Mutating a nanobody against ribosomal protein eL18

The target is large ribosomal subunit protein eL18 from Candidatus Micrarchaeota.

Target sequence: MKHEKDNQLLRSLIGDLLKTEKPLWIKVAYELSKPRRKRIEVNLSKIDAFANDDETILVPGKVLGSGNVSKKVTVAAFSFSESAKQLISMAGGKAMTIESLRKTNPEGKGVTIIK

Starting nanobody, numbered sequentially along the chain: QVQLQESGGGLVQAGGSLRLSCTTSGRTLSDALASWFRQAPGEEREFVGAIDWSDGITYYADSVKGRFTISRDNAKNTFYLQMNSLKTEDTAVYYCAAVFPPPGNRDEVSQYWGQGTQVTVSS

In silico complex, binder last:
């Protein structure tokens, strides 16, 4: 049941992103469409290593709570582990959905993809 | 130059079936995300479904799930939309589209659209 609901959300998101015709969102849809074995999972340690303070990061996949994050970052992803959400918040950042980011930043201005 | 061309549109009675084709030239669909959209008069363009070319995994909008099927033919560089149990609400111009991976190690993808084919479902 939970996996079917997530699959429904994924399908809806891919369609919404593709119809934007914006380069950032098309690339996000493309990455999200890949088979499960190629789907993106990114640890917080990688985000912390590559992101700058106050940067907006998009992970076209899942963010895992392995490692630490010391930087204050806004992270948008398809999903987060609960530990990842907590660690991002503790560093002063924000975890959000890709759809939420698209609605507030439809052009994708200033967004960096980490995968 | 990459070009996509839809075919197979027409008039069909409700409850009937129709098969659309999208033939792609200029580039093979390897690793592409191939998709179908539709637009009814006065409506926004609506996602219908997609197929990931590498593994054949398909995605469908809830409005068409169970009635529409996307398939591919690698040899013809063509993908299809089989529409069954058609409803008057399915009346629209249907567009095919494809998103191709960037050449080399670049991050940007390319998206291309067909010109559309009319599907009209009569009651």
């Amino acid at each position: 049941m939970k996996h079917e609901k997530d699959n429904q959300l994924l399908r809806s998101l891919i369609g919404d992103l593709l119809k934007t015709e914006k380069p950032l969102w098309i690339k996000v849809a493309y990455e999200l469409s890949k088979p499960r074995r190629k789907r993106i999972e990114v640890n917080l340690s990688k985000i912390d290593a590559f992101a700058n303070d106050d940067e907006t990061i998009l992970v076209p996949g899942k963010v895992l709570g392995s490692g630490n994050v010391s930087k204050k970052v806004t992270v948008a992803a398809f999903s987060f582990s609960e530990s990842a959400k907590q660690l991002i918040s503790m560093a002063g950042g924000k975890a959000m959905t890709i759809e939420s980011l698209r609605k507030t930043n439809p052009e994708g201005k200033g967004v960096t993809i980490i995968k | 130059q990459v070009q996509l061309q839809e075919s197979g549109g027409g008039l069909v009675q409700a409850g009937g079936s129709l098969r659309l084709s999208c033939t792609t030239s200029g580039r093979t669909l390897s690793d592409a995300l191939a998709s179908w959209f539709r637009q009814a008069p006065g409506e926004e363009r609506e996602f219908v479904g997609a197929i990931d070319w590498s593994d054949g995994i398909t995605y469908y909008a809830d409005s068409v799930k169970g009635r529409f099927t996307i398939s591919r033919d690698n040899a013809k560089n063509t993908f299809y939309l089989q529409m069954n149990s058609l409803k008057t609400e399915d009346t629209a111009v249907y567009y095919c589209a494809a998103v191709f991976p960037p050449p080399g190690n670049r991050d940007e993808v390319s998206q291309y659209w067909g010109q559309g084919t009319q599907v009209t479902v009569s009651s």

All structures and binding outcomes here are computed predictions, not measurements.

1. Q: How does the double mutant L33S, V99Y compare with the starting nanobody, the first incumbent?

A: It scores far below and is dropped. Leu33 in CDR1 rests against target Leu18, Tyr30 and Ser33, and Val99 in CDR3 against target Ile26 and Tyr30. The mutant cannot be placed reliably. Serine may leave this hydrophobic patch uncovered, tyrosine may crowd it, or both.

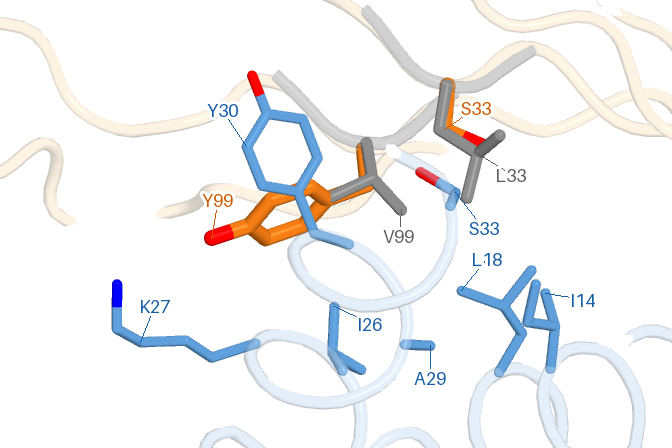
L33S and V99Y laid onto the earlier pose near target Leu18, Ile26 and Tyr30, with old side chains gray, new ones orange and target residues blue. In every panel, a dashed line is a polar contact in that particular model; the text goes by what most predictions agree on, which may be fewer bonds.

2. Q: What do S35V in CDR1 and I57P in CDR2 do?

A: They are predicted to weaken binding, so the incumbent stays. Originally, binder Ser35 grazes target Leu18 and binder Ile57 lies against target Pro35; the mutant's position is uncertain. Proline might distort CDR2, though valine could also be responsible.

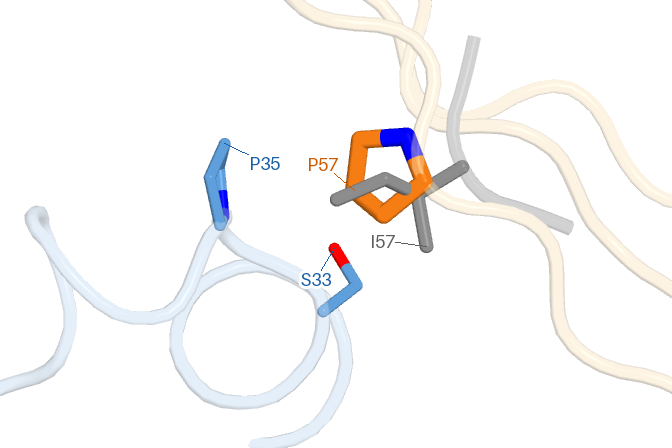
I57P beside target Ser33 and Pro35.

3. Q: How do S54V in CDR2 and Q111L in CDR3 fare?

A: The mutant scores about level and is not kept. Val54 brushes target Lys38, where serine had no lasting contact. Leu111 still meets target Ile26 but exchanges a hydrogen bond to the target's Leu18 backbone for contact with its Glu21. Gains and losses may cancel.

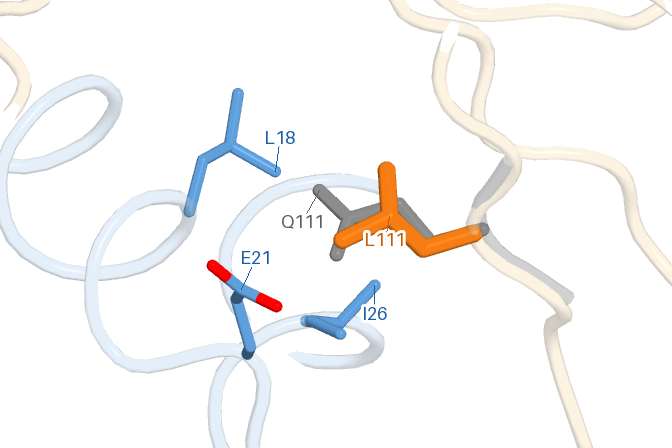
Q111L among target Leu18, Glu21 and Ile26.

4. Q: What follows from D55E in CDR2 with N105W in CDR3?

A: This mutant scores above the incumbent and replaces it. Glu55, like aspartate, touches target Pro35 and forms a salt bridge with target Arg37. Where asparagine had no steady partner, Trp105 makes a backbone hydrogen bond with target Lys27 and leans on target Ile113 and Lys115. Binder Glu108 picks up target Pro23, while binder Val109 loses target Tyr30. Either the longer acid or the added contact surface could explain the gain.

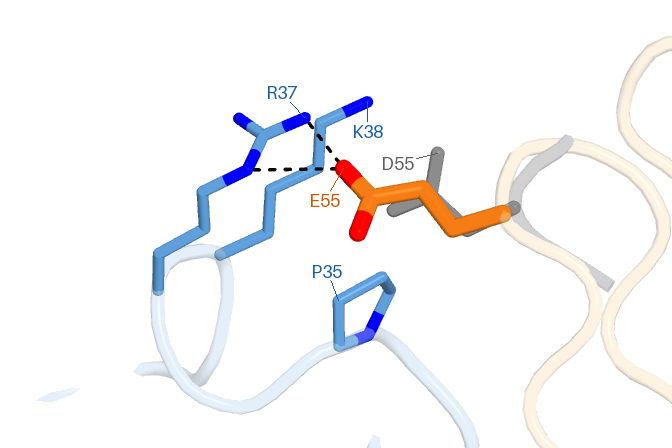
D55E near target Pro35, Arg37 and Lys38.

5. Q: What does adding a methyl group to CDR2 with G56A do?

A: It scores below the incumbent and is discarded. Neither residue holds onto the target, but binder Asp31 and Asp52 lose their hydrogen bond and salt bridge, respectively, with target Lys34. Glycine may permit a loop shape that alanine resists.

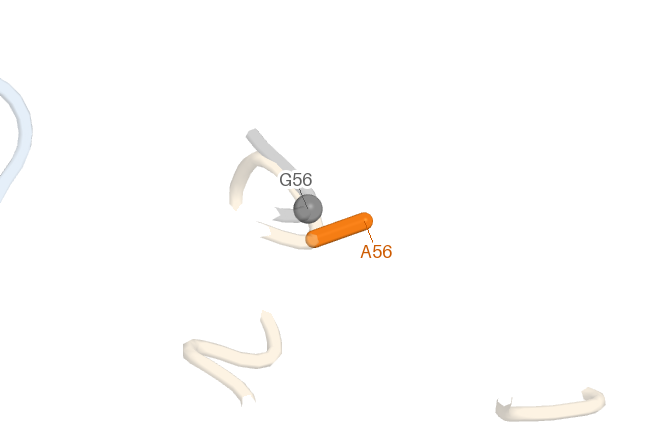
G56A, with no target residue close enough to draw.

6. Q: How does the CDR3 pair R106V and V109L compare?

A: Predicted binding weakens, and the incumbent remains. Val106 gives up arginine's faint touch on target Lys27. Leu109 keeps that lysine but trades target Ile26 for Tyr30. Binder Trp105 loses its links to target Lys27 and Lys115, and binder Asp31 its bond to target Lys34, suggesting that the loops shift.

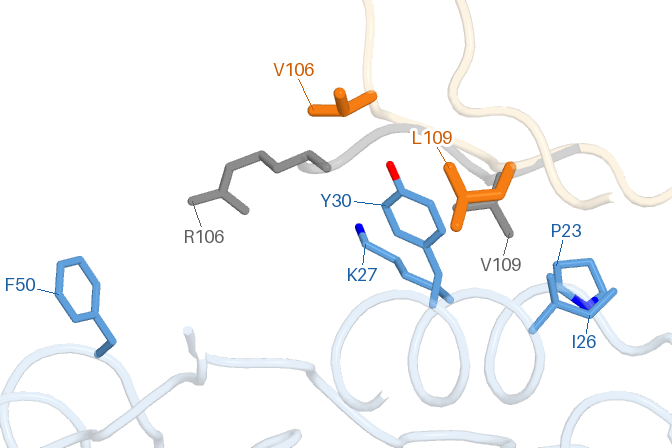
R106V and V109L near target Ile26, Lys27 and Tyr30.

7. Q: What happens with E55P and V109D?

A: The mutant scores far below the incumbent and is rejected. No dependable binding arrangement emerges. Proline cannot reproduce Glu55's salt bridge to target Arg37, and aspartate puts a charge where Val109 nestled against target Ile26 and Lys27. Either could be costly.

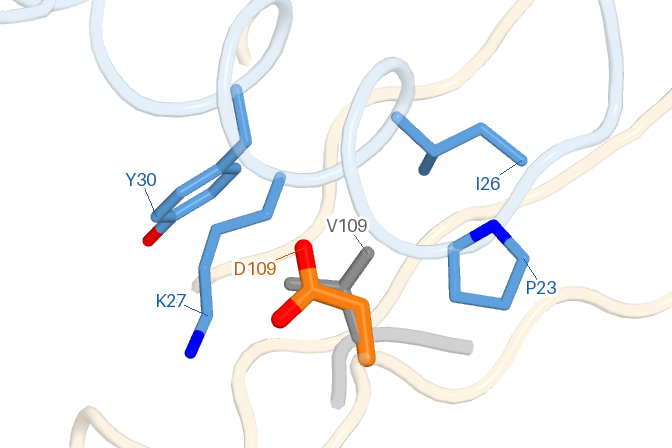
V109D beside target Pro23, Ile26, Lys27 and Tyr30.

8. Q: Where does D31S in CDR1, with the reversion E55D, land?

A: It scores below the incumbent, which stays. Ser31 retains the backbone hydrogen bond with target Tyr30 but loses the one with target Lys34. Asp55 preserves the contacts with target Pro35 and Arg37. The lost bond and the shorter acid cannot be separated as causes.

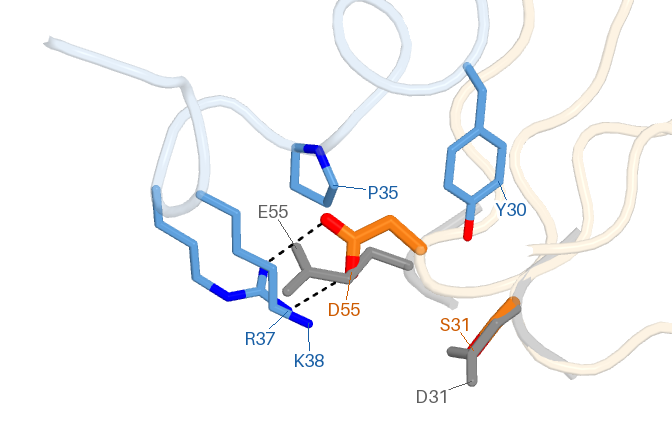
D31S and E55D with target Tyr30, Pro35, Arg37 and Lys38.

9. Q: What is the effect of A32Q in CDR1?

A: It is predicted to weaken binding and is left behind. Alanine and glutamine both only skim target Tyr30, so the contacts do not explain the result.

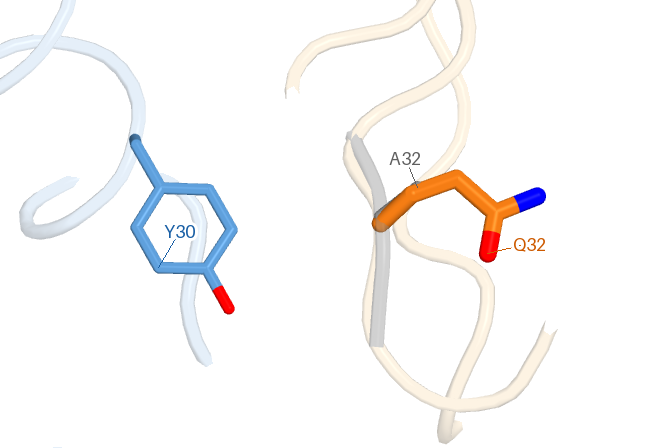
A32Q next to target Tyr30.

10. Q: What does removing a hydroxyl from CDR2 with Y59F do?

A: It is predicted to strengthen binding, giving a new incumbent. The ring still lies against target Arg11, Ile14 and Ser33, although the hydrogen bond to that serine's backbone disappears. Elsewhere, binder Glu55 gains a salt bridge with target Lys38, and binder Arg45 and Gln111 gain hydrogen bonds with target Lys19 and Leu18, respectively. Binder Asp31 and Asp52 lose their bonds to target Lys34. The hydroxyl appears dispensable, and removing it may let the interface settle differently.

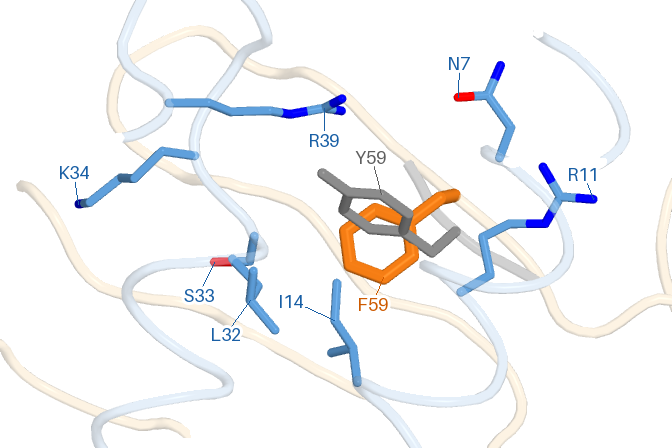
Y59F among target Arg11, Ile14 and Ser33.

11. Q: How does Q111Y fare?

A: It scores below the incumbent and is dropped. Tyrosine keeps glutamine's bond to the target's Leu18 backbone and its contact with target Ile26, adding target Glu21. Binder Asp52 regains target Lys34, but binder Arg45 loses its hydrogen bond with target Lys19. The bulkier ring may disturb the neighboring fit.

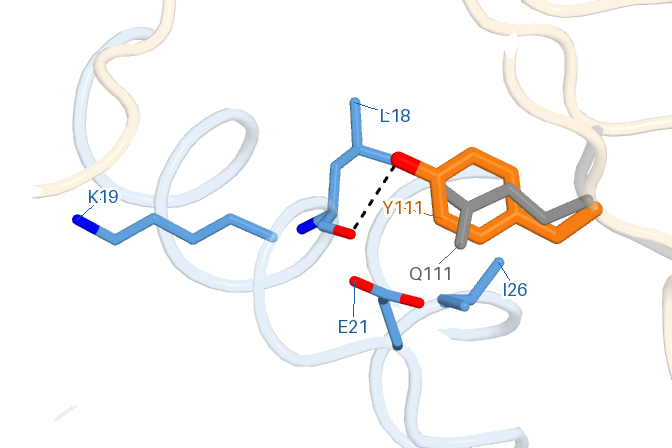
Q111Y near target Leu18, Lys19, Glu21 and Ile26.

12. Q: What comes of E55T?

A: Binding is predicted to weaken, so glutamate stays. Threonine still touches target Pro35 but forfeits the salt bridges to target Arg37 and Lys38. Binder Asp52 recovers its pairing with target Lys34, apparently without compensating. This single mutation suggests that negative charge matters here.

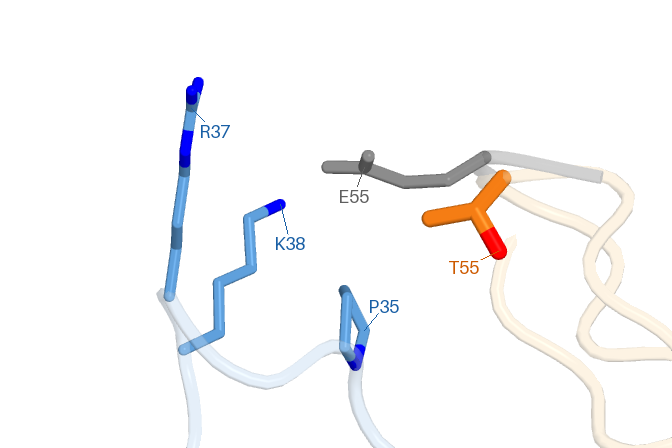
E55T beside target Pro35, Arg37 and Lys38.

13. Q: How do P102D and W105I, both in CDR3, compare?

A: The mutant scores above the incumbent and takes its place. Position 102 has no stable target contact before or after. Ile105 abandons tryptophan's contacts with target Lys27, Glu31, Ile113 and Lys115. However, binder Asp107 now forms a salt bridge with target Lys115 and binder Val109 regains target Tyr30, while binder Glu108 leaves target Pro23. Either mutation might let the loop sit more favorably.

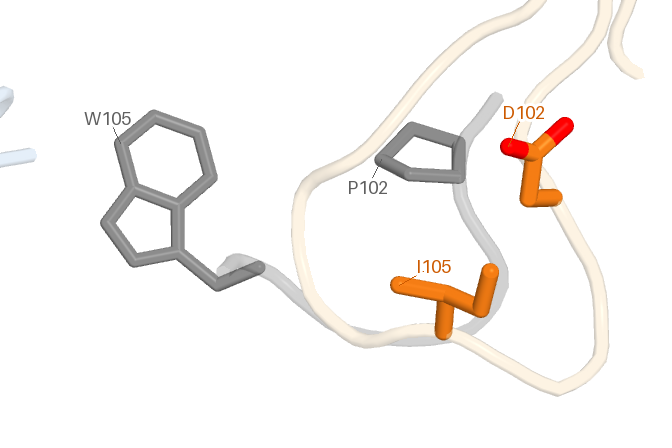
P102D and W105I, with the old binder laid onto the new pose and no target residue close enough to draw.

14. Q: What does F59N do?

A: It is predicted to weaken binding greatly and is discarded. Asparagine keeps contact with target Arg11 but loses target Ile14 and Ser33. A small polar amide probably cannot cover the surface that the aromatic ring buries.

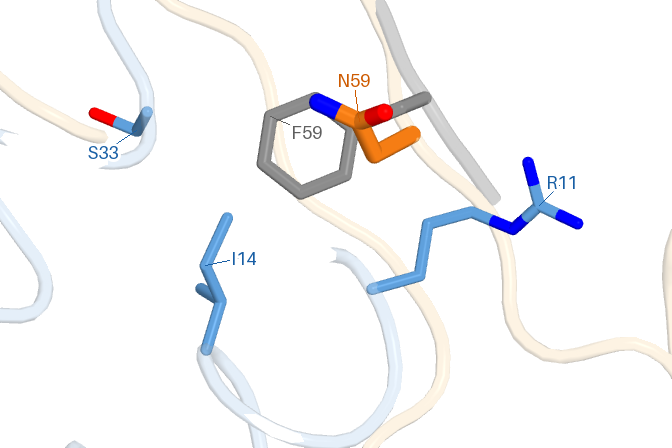
F59N facing target Arg11, Ile14 and Ser33.

15. Q: What results from combining E55D and Q111M?

A: The mutant scores far below the incumbent and is not kept. Asp55 stays against target Pro35 but loses the salt bridges to target Arg37 and Lys38, perhaps through shorter reach in this arrangement. Met111 touches target Leu18 and Ile26 without glutamine's hydrogen bond. Binder Asp52 also parts from target Pro35, and binder Lys65 from target Glu4. Each mutation's share is unknown.

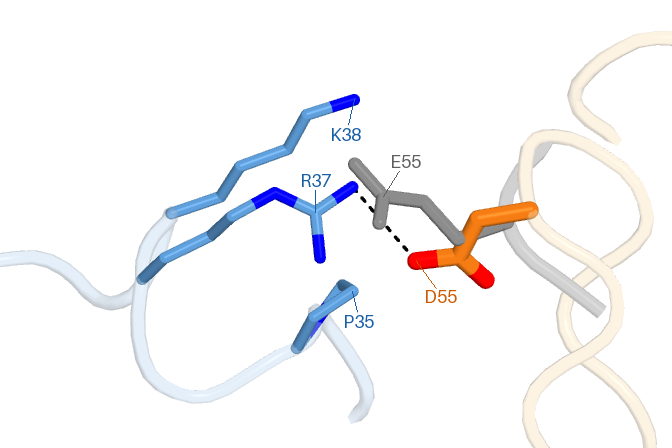
E55D alongside target Pro35, Arg37 and Lys38.

16. Q: How does S35A compare?

A: It scores about the same, and the incumbent stands. Serine's glancing contact with target Leu18 vanishes, suggesting that it contributes little.

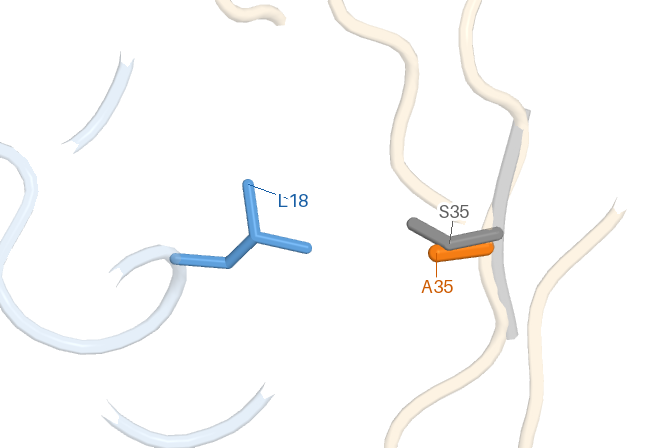
S35A near target Leu18.

The best design overall is mutant 13, which carries D55E, Y59F, P102D and N105I relative to the start. It scores far above the starting nanobody, and its interface is predicted with confidence.

Final sequence: QVQLQESGGGLVQAGGSLRLSCTTSGRTLSDALASWFRQAPGEEREFVGAIDWSEGITFYADSVKGRFTISRDNAKNTFYLQMNSLKTEDTAVYYCAAVFPDPGIRDEVSQYWGQGTQVTVSS

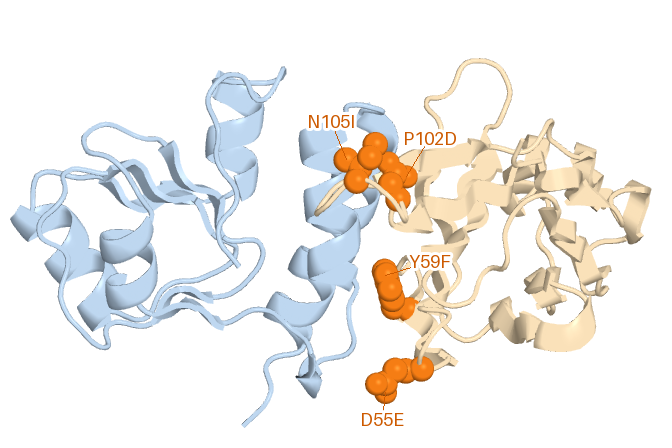
The final complex, with the target pale blue, the binder pale orange and side chains that differ from the start as orange spheres.

Against this target, the predictions favor hydrophobic cover for its helices. Binder Leu33, Phe37, Val99, Pro101 and Val109 cover the patch around target Leu18, Ile26 and Tyr30, while an aromatic ring at binder position 59, preferably phenylalanine, spans target Arg11, Ile14 and Ser33.

They also favor acids facing the target's basic residues: binder Glu55 at target Arg37 and Lys38 and, though never mutated, binder Asp52, Asp62 and Asp107 at target Lys34, Arg11 and Lys115, respectively. Glycine suits binder position 56, alanine 32 and glutamine 111, while 105 need not touch the target.

The predictions disfavor a small polar residue at binder position 59, loss of charge at 55 and a bulky ring at 111. On the less certain evidence of double mutants, they also argue against proline at 55 or 57 and against polar or charged replacements over the hydrophobic patch.